Side-chain requirements of a minibinder against a Flammeovirga DUF1569 protein

A methionine at the end of a short, largely hydrophobic helix marked the site addressed in this work. It belonged to the target, a DUF1569 domain-containing protein from Flammeovirga, and the binder was a helical miniprotein of 81 residues. All structures, and the consequences of every mutation, were computed by a predictive model rather than measured.

Target sequence: MKKIEALLIDIESKIENHHLLQSTVSEANVGWHIKHSLLVLDSVIEAMKKSDPQKYKWSFKIPRLIVFGMNKIPRGKGKSPKMVRPETYDEASLKADLKVTQQKIADLNTLEKEKYFKHPYFGDLKKKQALKFLMIHTKHHMAIVDDIIKARNK

Starting binder sequence: MSDLLDELFSDPEEKKDALEALQFAVEYFGDEVDEEDFRRMLFRNARKNGLDSPEVDKQIELVAELYRLVKEAREEARKKQ

This is the structural model for those sequences.
């Protein structure tokens, strides 16, 4: 919980850079990565809230073993579902989106540990694994954001 | 190596996803992380998350073997250049 909150503080500090783009790092600008991260956080938390623990199914997923073992997601590979692909955003809307996500993260304190999220590549993830996925995923995009900002400050 | 993946997965998309993840791991670690090192990493992370059943252990052994096979296939492909 505190680690995800630290990532949101980091996101907040970088919203002002939302226009920055460096194509050698990413085809998407800083704002895209921030909005995408918030959409995924929101979507996973809501999916867990709606989940029925009796429908949880453990599955063998090689990508889950590898990604969770490495704590790394490859850059520039795969595509996101449309529901978490940003279309429009600006500084004011990103700040508002951040507040919504902060409220949803607070809800995690009362979420039952057997609640789960269904991931297309990783299978069903109970709360602990879902939170680890969210940390890995958000850190992945914030590392890209940091590289864009660093490249633009030269 | 495709024979082993065909045994595990009937869905072509799951096979593709598994191979891509293995290729990512092989590229990320380079020559310094062999099958044994990779196996130990997978076991360490599984135990940290409370996963210690015989089924999980067998799956980790399989993934470690696939990691080695992907490394060997990558090296063989470079020799043909």
């Amino acid at each position: 919980m505190k680690k995800i909150e630290a990532l949101l503080i980091d996101i907040e500090s970088k919203i002002e850079n939302h226009h920055l783009l460096q194509s050698t790092v990413s085809e998407a600008n800083v704002g895209w990565h921030i909005k995408h991260s918030l959409l995924v956080l929101d979507s996973v938390i809501e999916a867990m809230k709606k989940s029925d623990p009796q429908k949880y199914k453990w599955s063998f997923k090689i990508p889950r073993l590898i990604v969770f073992g490495m704590n790394k997601i490859p850059r520039g590979k795969g595509k996101s579902p449309k529901m978490v692909r940003p279309e429009t955003y600006d500084e004011a809307s990103l700040k508002a989106d951040l507040k919504v996500t902060q409220q949803k993260i607070a809800d995690l304190n009362t979420l039952e540990k057997e609640k789960y999220f269904k991931h297309p590549y990783f299978g069903d993830l109970k709360k602990k694994q879902a939170l680890k996925f969210l940390m890995i995923h958000t850190k992945h995009h914030m590392a890209i954001v940091d590289d864009i900002i660093k490249a633009r400050n030269k | 190596m495709s024979d082993l993946l065909d045994e595990l997965f009937s869905d072509p998309e799951e096979k593709k996803d598994a191979l891509e993840a293995l290729q990512f791991a092989v590229e990320y670690f380079g020559d310094e992380v062999d099958e044994e090192d990779f196996r130990r990493m997978l076991f360490r992370n599984a135990r940290k998350n409370g996963l210690d059943s015989p089924e999980v252990d067998k799956q980790i052994e399989l993934v470690a073997e696939l990691y080695r096979l992907v490394k060997e296939a990558r090296e063989e492909a470079r020799k043909k250049q």

In the starting complex, the binder's second helix lay across the target's Ile62, Pro63, Ile66 and Met70 and reached the loop from Lys72 to Pro74. Its third helix met the target's Gly69, and its fourth approached the target's Trp58 and Phe60. Each candidate was made from the baseline, the best design up to that point, and compared with it. Mutations always refer to the binder.

The first candidate changed phenylalanine 24 to leucine in the second helix, where the aromatic ring had rested against the target's Met70, Lys72, Ile73 and Pro74. By the model, this design was far less likely to bind, and it was discarded. No reliable placement on the target emerged. Leucine is also hydrophobic, so the loss suggested that greasiness was insufficient and that this site needed the broad, flat face of a ring.

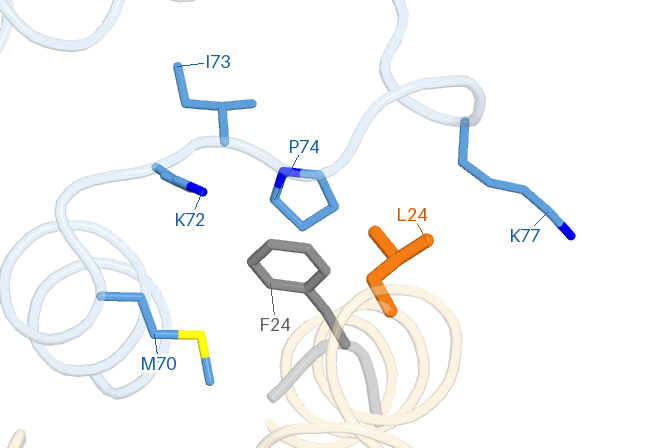
Phenylalanine 24 to leucine beside Met70, Lys72, Ile73 and Pro74, with the old side chain gray, the new one orange and the target's residues blue. The close-ups each come from a single predicted structure, whose polar contacts are dashed; the text goes by what most predictions agree on, which may be fewer bonds.

The next candidate paired phenylalanine 24 to tryptophan, at the same site, with alanine 73 to glutamate, a fourth-helix position that had no persistent contact with the target. It came out ahead in the prediction and became the baseline, with both mutations retained. Trp24 kept the phenylalanine's partners and added the target's Ile66, while the binder's Leu22 gained the target's Ile62. Glu73 remained out of contact. The larger ring, spanning helix and loop, was the more plausible cause, although the two mutations were not separated.

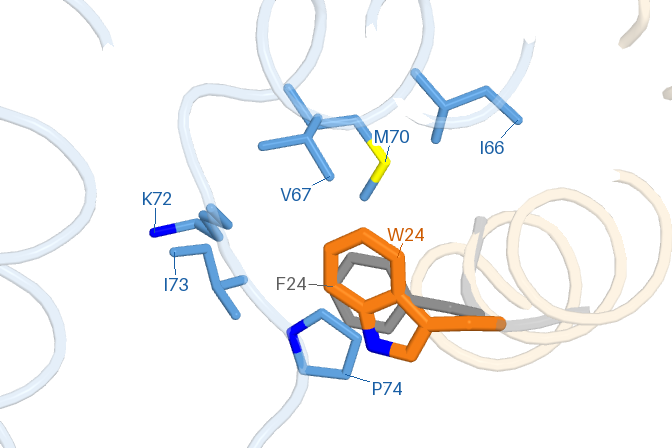
Phenylalanine 24 to tryptophan among the target's Ile66, Met70, Lys72, Ile73 and Pro74.

Tryptophan 24 to leucine then removed the ring lying over the target's Ile66, Met70 and Lys72 to Pro74. The candidate fell far behind in the prediction, leaving the baseline unchanged. The model could not settle on a bound arrangement, which again implied that a smaller, branched side chain covered too little of this surface.

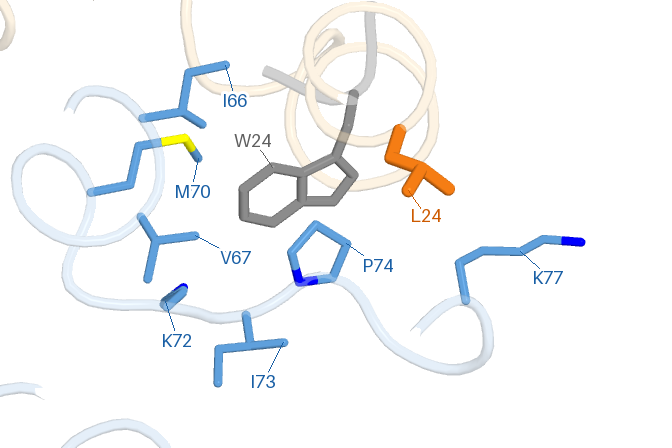
Tryptophan 24 to leucine near the target's Ile66, Met70 and Lys72 to Pro74.

In the third helix, asparagine 45 to alanine shortened a residue that sat against the target's Gly69 and, in the starting design, had hydrogen bonded to its backbone. The model judged binding much less likely, and the asparagine was kept. There was no dependable complex to inspect. Glycine leaves the main chain accessible, and an amide could probably pair with it in a way that a methyl group could not.

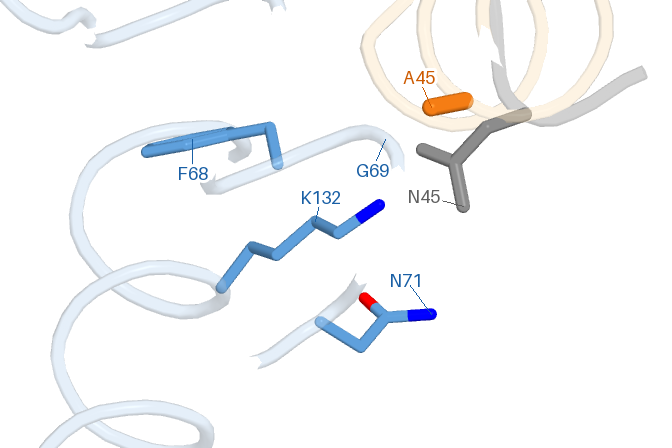
Asparagine 45 to alanine, with the variant laid onto the earlier design's pose, near the target's Phe68, Gly69 and Asn71.

One turn along that helix, asparagine 49 to methionine replaced a residue that contacted the target's Lys132 and made a backbone hydrogen bond with its Lys128. This candidate came out behind in the prediction and was dropped. The binder shifted, and Met49 only grazed the target's Arg64, Leu65 and Gln129. Other binder residues found new partners in the target's Leu65 and Ile66, but Phe9, Leu22 and Gln59 lost the target's Phe60, Ile62 and Trp58, respectively. A long nonpolar chain seemed poorly suited to a position beside lysines.

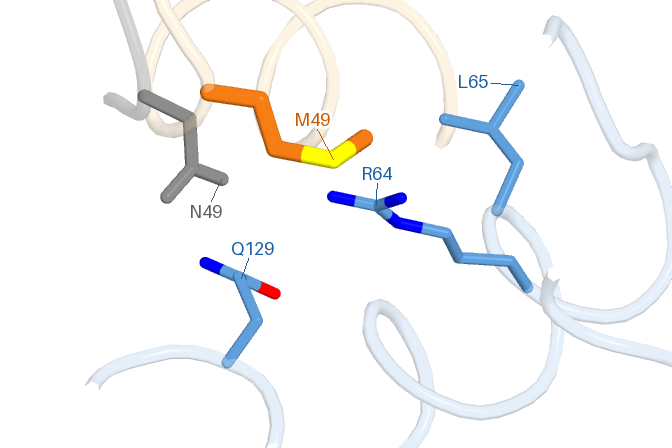
Asparagine 49 to methionine, with the old binder laid onto the new pose, near the target's Arg64, Leu65 and Gln129.

Aspartate 17 to alanine removed a second-helix carboxylate that had leaned on the target's Tyr121. The resulting design was more likely to bind, by the model, and it became the baseline. Ala17 merely brushed the target's Pro63, and the binder's Asn49 no longer lay against the target's Lys132, so new contacts did not explain the gain. Possibly the aspartate had been partly shielded from water without a compensating charge, or alanine's preference for helices steadied the binder.

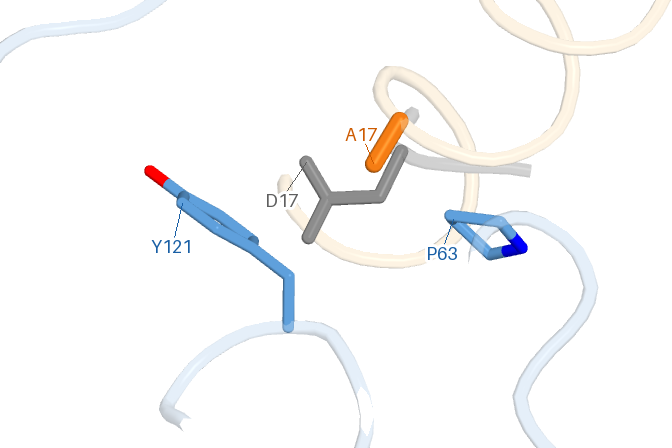
Aspartate 17 to alanine near the target's Pro63 and Tyr121.

Tryptophan 24 to leucine was applied to this baseline too, taking the ring away from the target's Ile66, Met70 and the adjoining loop. Predicted binding became far less likely, and the tryptophan stayed. Once more the binder had no trustworthy position, so Ala17 evidently could not make up for the missing ring.

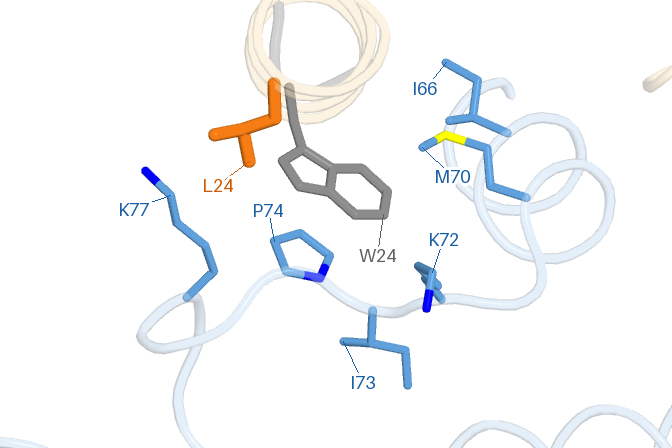
Tryptophan 24 to leucine, with the variant laid onto the earlier design's pose, near the target's Ile66, Met70 and Lys72 to Pro74.

Alanine 46 to methionine lengthened a third-helix residue that had made no lasting contact with the target. The prediction put this candidate far ahead, and it was adopted as the baseline. Met46 reached the target's Leu65, Phe68 and Gly69. Around it, the binder's Phe38 met the target's Met70, Leu42 met the target's Gly69, and Asn49 hydrogen bonded to the backbone of the target's Phe68. The binder's Met41 and Val63 gave up the target's Gly69 and Phe60, respectively. The flexible, nonpolar chain appeared to cover a hydrophobic patch beyond alanine's reach and to seat the third helix more fully.

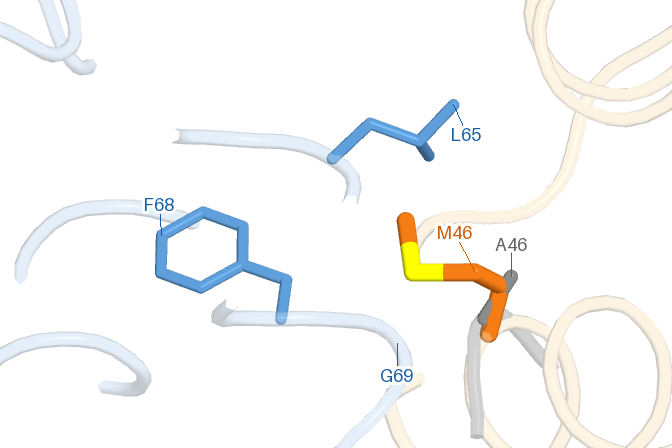
Alanine 46 to methionine, with the old binder laid onto the new pose, beside the target's Leu65, Phe68 and Gly69.

The following candidate combined alanine 18 to serine with leucine 51 to lysine. Ala18, in the second helix, had touched the target's Ile62, and Leu51, in the loop after the third helix, had nestled among the target's Phe68, Lys128, Gln129 and Lys132. The pair was much less likely to bind, by the model, and neither was kept. Ser18 still touched Ile62, but Lys51 left the leucine's site for the target's Trp58, and the binder's Phe38 and Met41 lost the target's Met70. Repulsion from the target's lysines was a reasonable suspicion, though this candidate alone could not assign the cause.

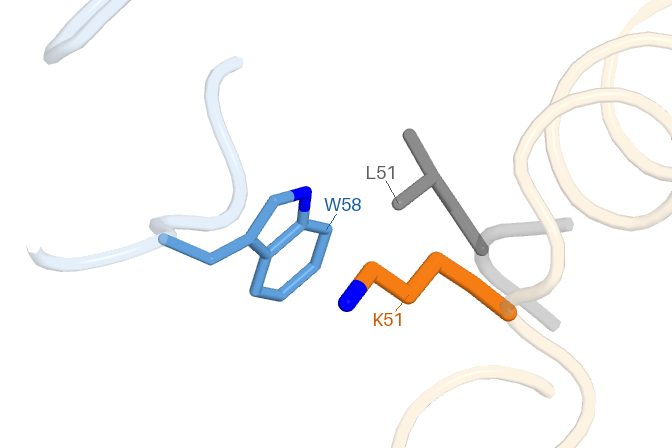
Leucine 51 to lysine, with the old binder laid onto the new pose, near the target's Trp58.

Glutamate 14 to tyrosine and alanine 21 to leucine were made together in the second helix. Glu14 had formed a salt bridge with the target's Lys61, and Ala21 had sat against the target's Pro63. The candidate came out far behind in the prediction and was set aside. Tyr14 lay against Lys61 and Pro63 and hydrogen bonded to the backbone of the target's Ile62, while Leu21 extended to the target's Ile66, Val67 and Pro74. However, the salt bridge was gone, and the binder's residues 49 to 51 lost hydrogen bonds to the target's Lys128 and Lys132 and Leu51's contact with Phe68. The lost charge pair, crowding by the larger side chains, or both may have outweighed the added contacts.

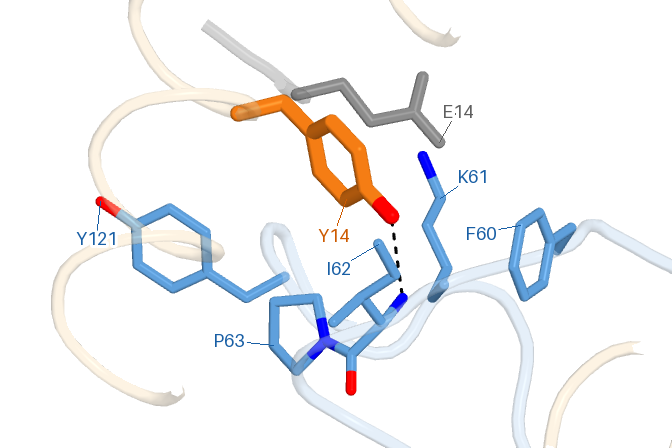
Glutamate 14 to tyrosine near the target's Lys61, Ile62 and Pro63.

Alanine 18 to serine, at the position touching the target's Ile62, was next joined by valine 33 to methionine, in a loop with no regular target contact. By the model, binding was about as likely as before, and the baseline stood. Ser18 kept its contact and Met33 made none. A small hydroxyl therefore seemed tolerable at position 18, which pointed to Lys51 as the source of the earlier loss.

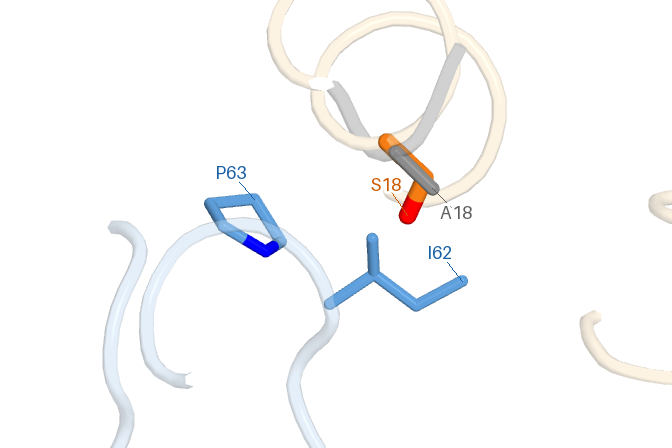
Alanine 18 to serine beside the target's Ile62 and Pro63.

Another candidate carried serine 2 to isoleucine, at a first-helix position out of contact with the target, and glutamate 14 to aspartate, at the salt bridge with the target's Lys61. It finished roughly level in the prediction and was not carried forward. Ile2 gained no partner, and Asp14 preserved the salt bridge, suggesting that the negative charge mattered more than the length of the chain bearing it.

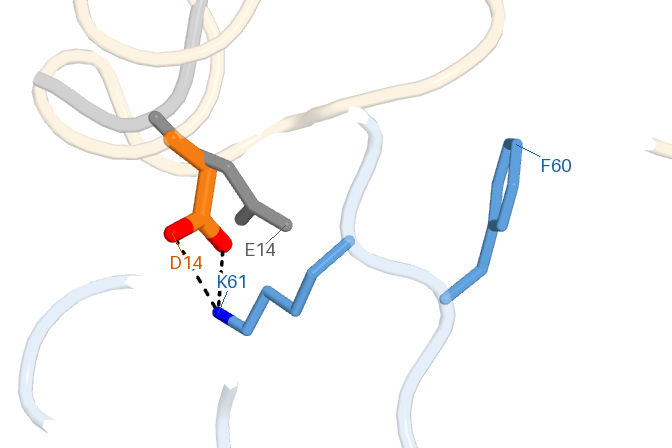
Glutamate 14 to aspartate near the target's Phe60 and Lys61.

Leucine 51 to lysine was then made alone, replacing the side chain held among the target's Phe68, Lys128, Gln129 and Lys132. The model rated this design far less likely to bind, so the leucine remained. Lys51 found no stable partner, and the binder's Phe38, Met46 and Asn49 lost their respective links to the target's Met70, Gly69 and Phe68 backbone. This mutation was thus sufficient for a large predicted loss. Leucine could lie against the phenylalanine ring and the hydrocarbon stems of the lysines, whereas a positive charge was probably repelled by their tips.

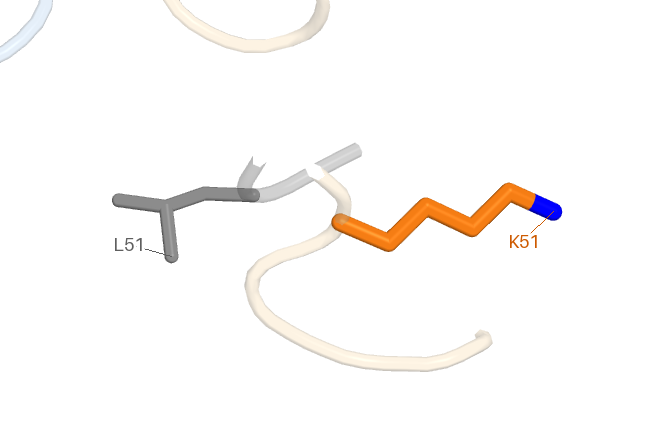
Leucine 51 to lysine, with the old binder laid onto the new pose and no target residue close enough to be drawn.

Phenylalanine 9 to methionine altered a loop residue that touched the target's Phe60 and Ile62, and alanine 21 to valine enlarged the neighbor of the target's Pro63. Together they left the predicted likelihood of binding essentially unchanged, and the baseline was retained. Met9 kept only Ile62, and Val21 added the target's Ile66 as the binder's Trp24 lost it. Both positions appeared to accept modest hydrophobic exchanges, although opposing effects could have cancelled.

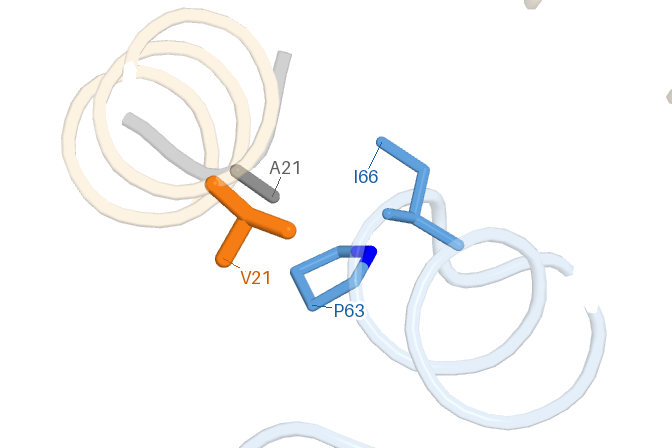
Alanine 21 to valine beside the target's Pro63 and Ile66.

Tryptophan 24 to leucine was examined with Met46 now present, the ring still bridging the target's Ile66, Met70 and Lys72 to Pro74. This candidate trailed far behind in the prediction and was rejected. A complex did form in the model, but Leu24 touched only the target's Pro74 and Gly76. The binder's Tyr28 gained a hydrogen bond to the target's Lys72, while Phe38, Met46 and Gly50 lost the target's Met70, Leu65 and Lys128, respectively. The additional third-helix contacts may have kept the binder docked, but they did not replace the ring.

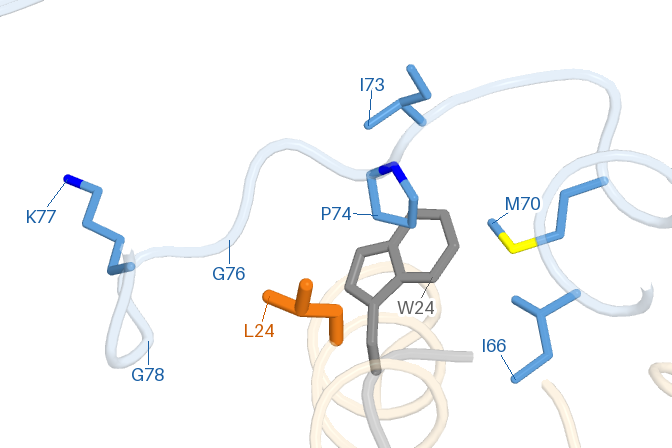
Tryptophan 24 to leucine near the target's Met70, Ile73, Pro74 and Gly76.

Leucine 22 to lysine placed a charge in the second helix, where the leucine had pressed against the target's Ile62 and Ile66. Binding was much less likely, by the model, and the baseline was kept. No convincing complex was predicted. Burying an ammonium group against isoleucines would cost it its hydration, and the mutation might also have disturbed the binder's own core.

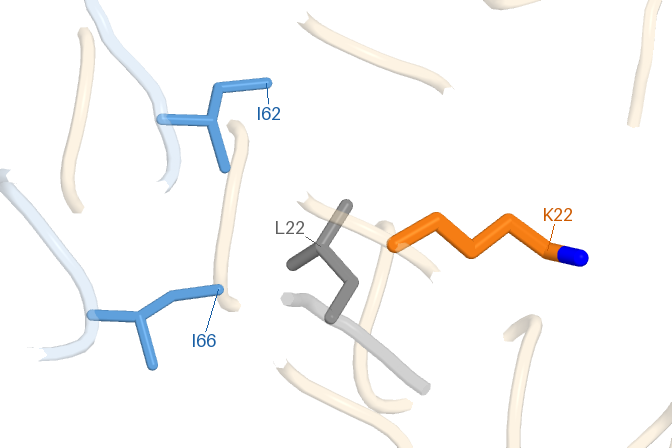
Leucine 22 to lysine beside the target's Ile62 and Ile66.

The best design overall carried aspartate 17 to alanine, phenylalanine 24 to tryptophan, alanine 46 to methionine and alanine 73 to glutamate. It came out far ahead of the starting design in the prediction, and its interface was modelled with confidence.

Final binder sequence: MSDLLDELFSDPEEKKAALEALQWAVEYFGDEVDEEDFRRMLFRNMRKNGLDSPEVDKQIELVAELYRLVKEEREEARKKQ

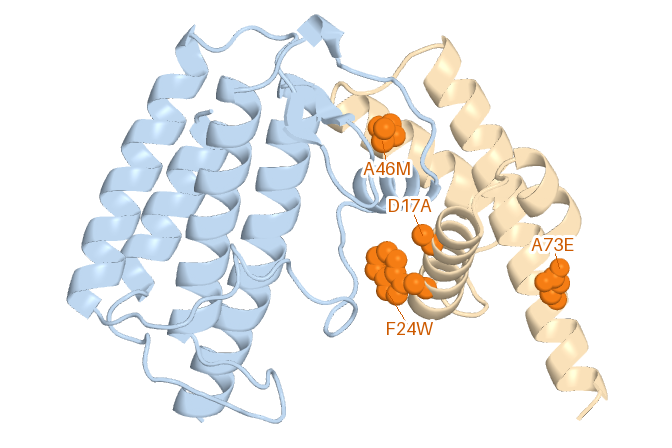
The whole final complex, with the target pale blue, the binder pale orange and the side chains that differ from the start shown as orange spheres.

Taken together, the predictions favored a binder that enclosed the target's hydrophobic helix with nonpolar side chains. They called for a large aromatic ring at binder position 24, over the target's Met70 and adjoining loop, and for leucine at 22, against the target's Ile62 and Ile66. They also favored methionine at 46, over the target's Leu65 and Phe68, and leucine at 51, between the target's Phe68 and its lysines. The preferred polar residues were asparagines at 45 and 49, which bonded to the target's backbone, and probably an acid at 14, opposite the target's Lys61. Alanine was preferred to aspartate at 17, while positions 9, 18 and 21 seemed to tolerate conservative changes. The choices to avoid, by the model, were leucine at 24, lysine at 22 or 51, alanine at 45, methionine at 49, and tyrosine at 14 combined with leucine at 21.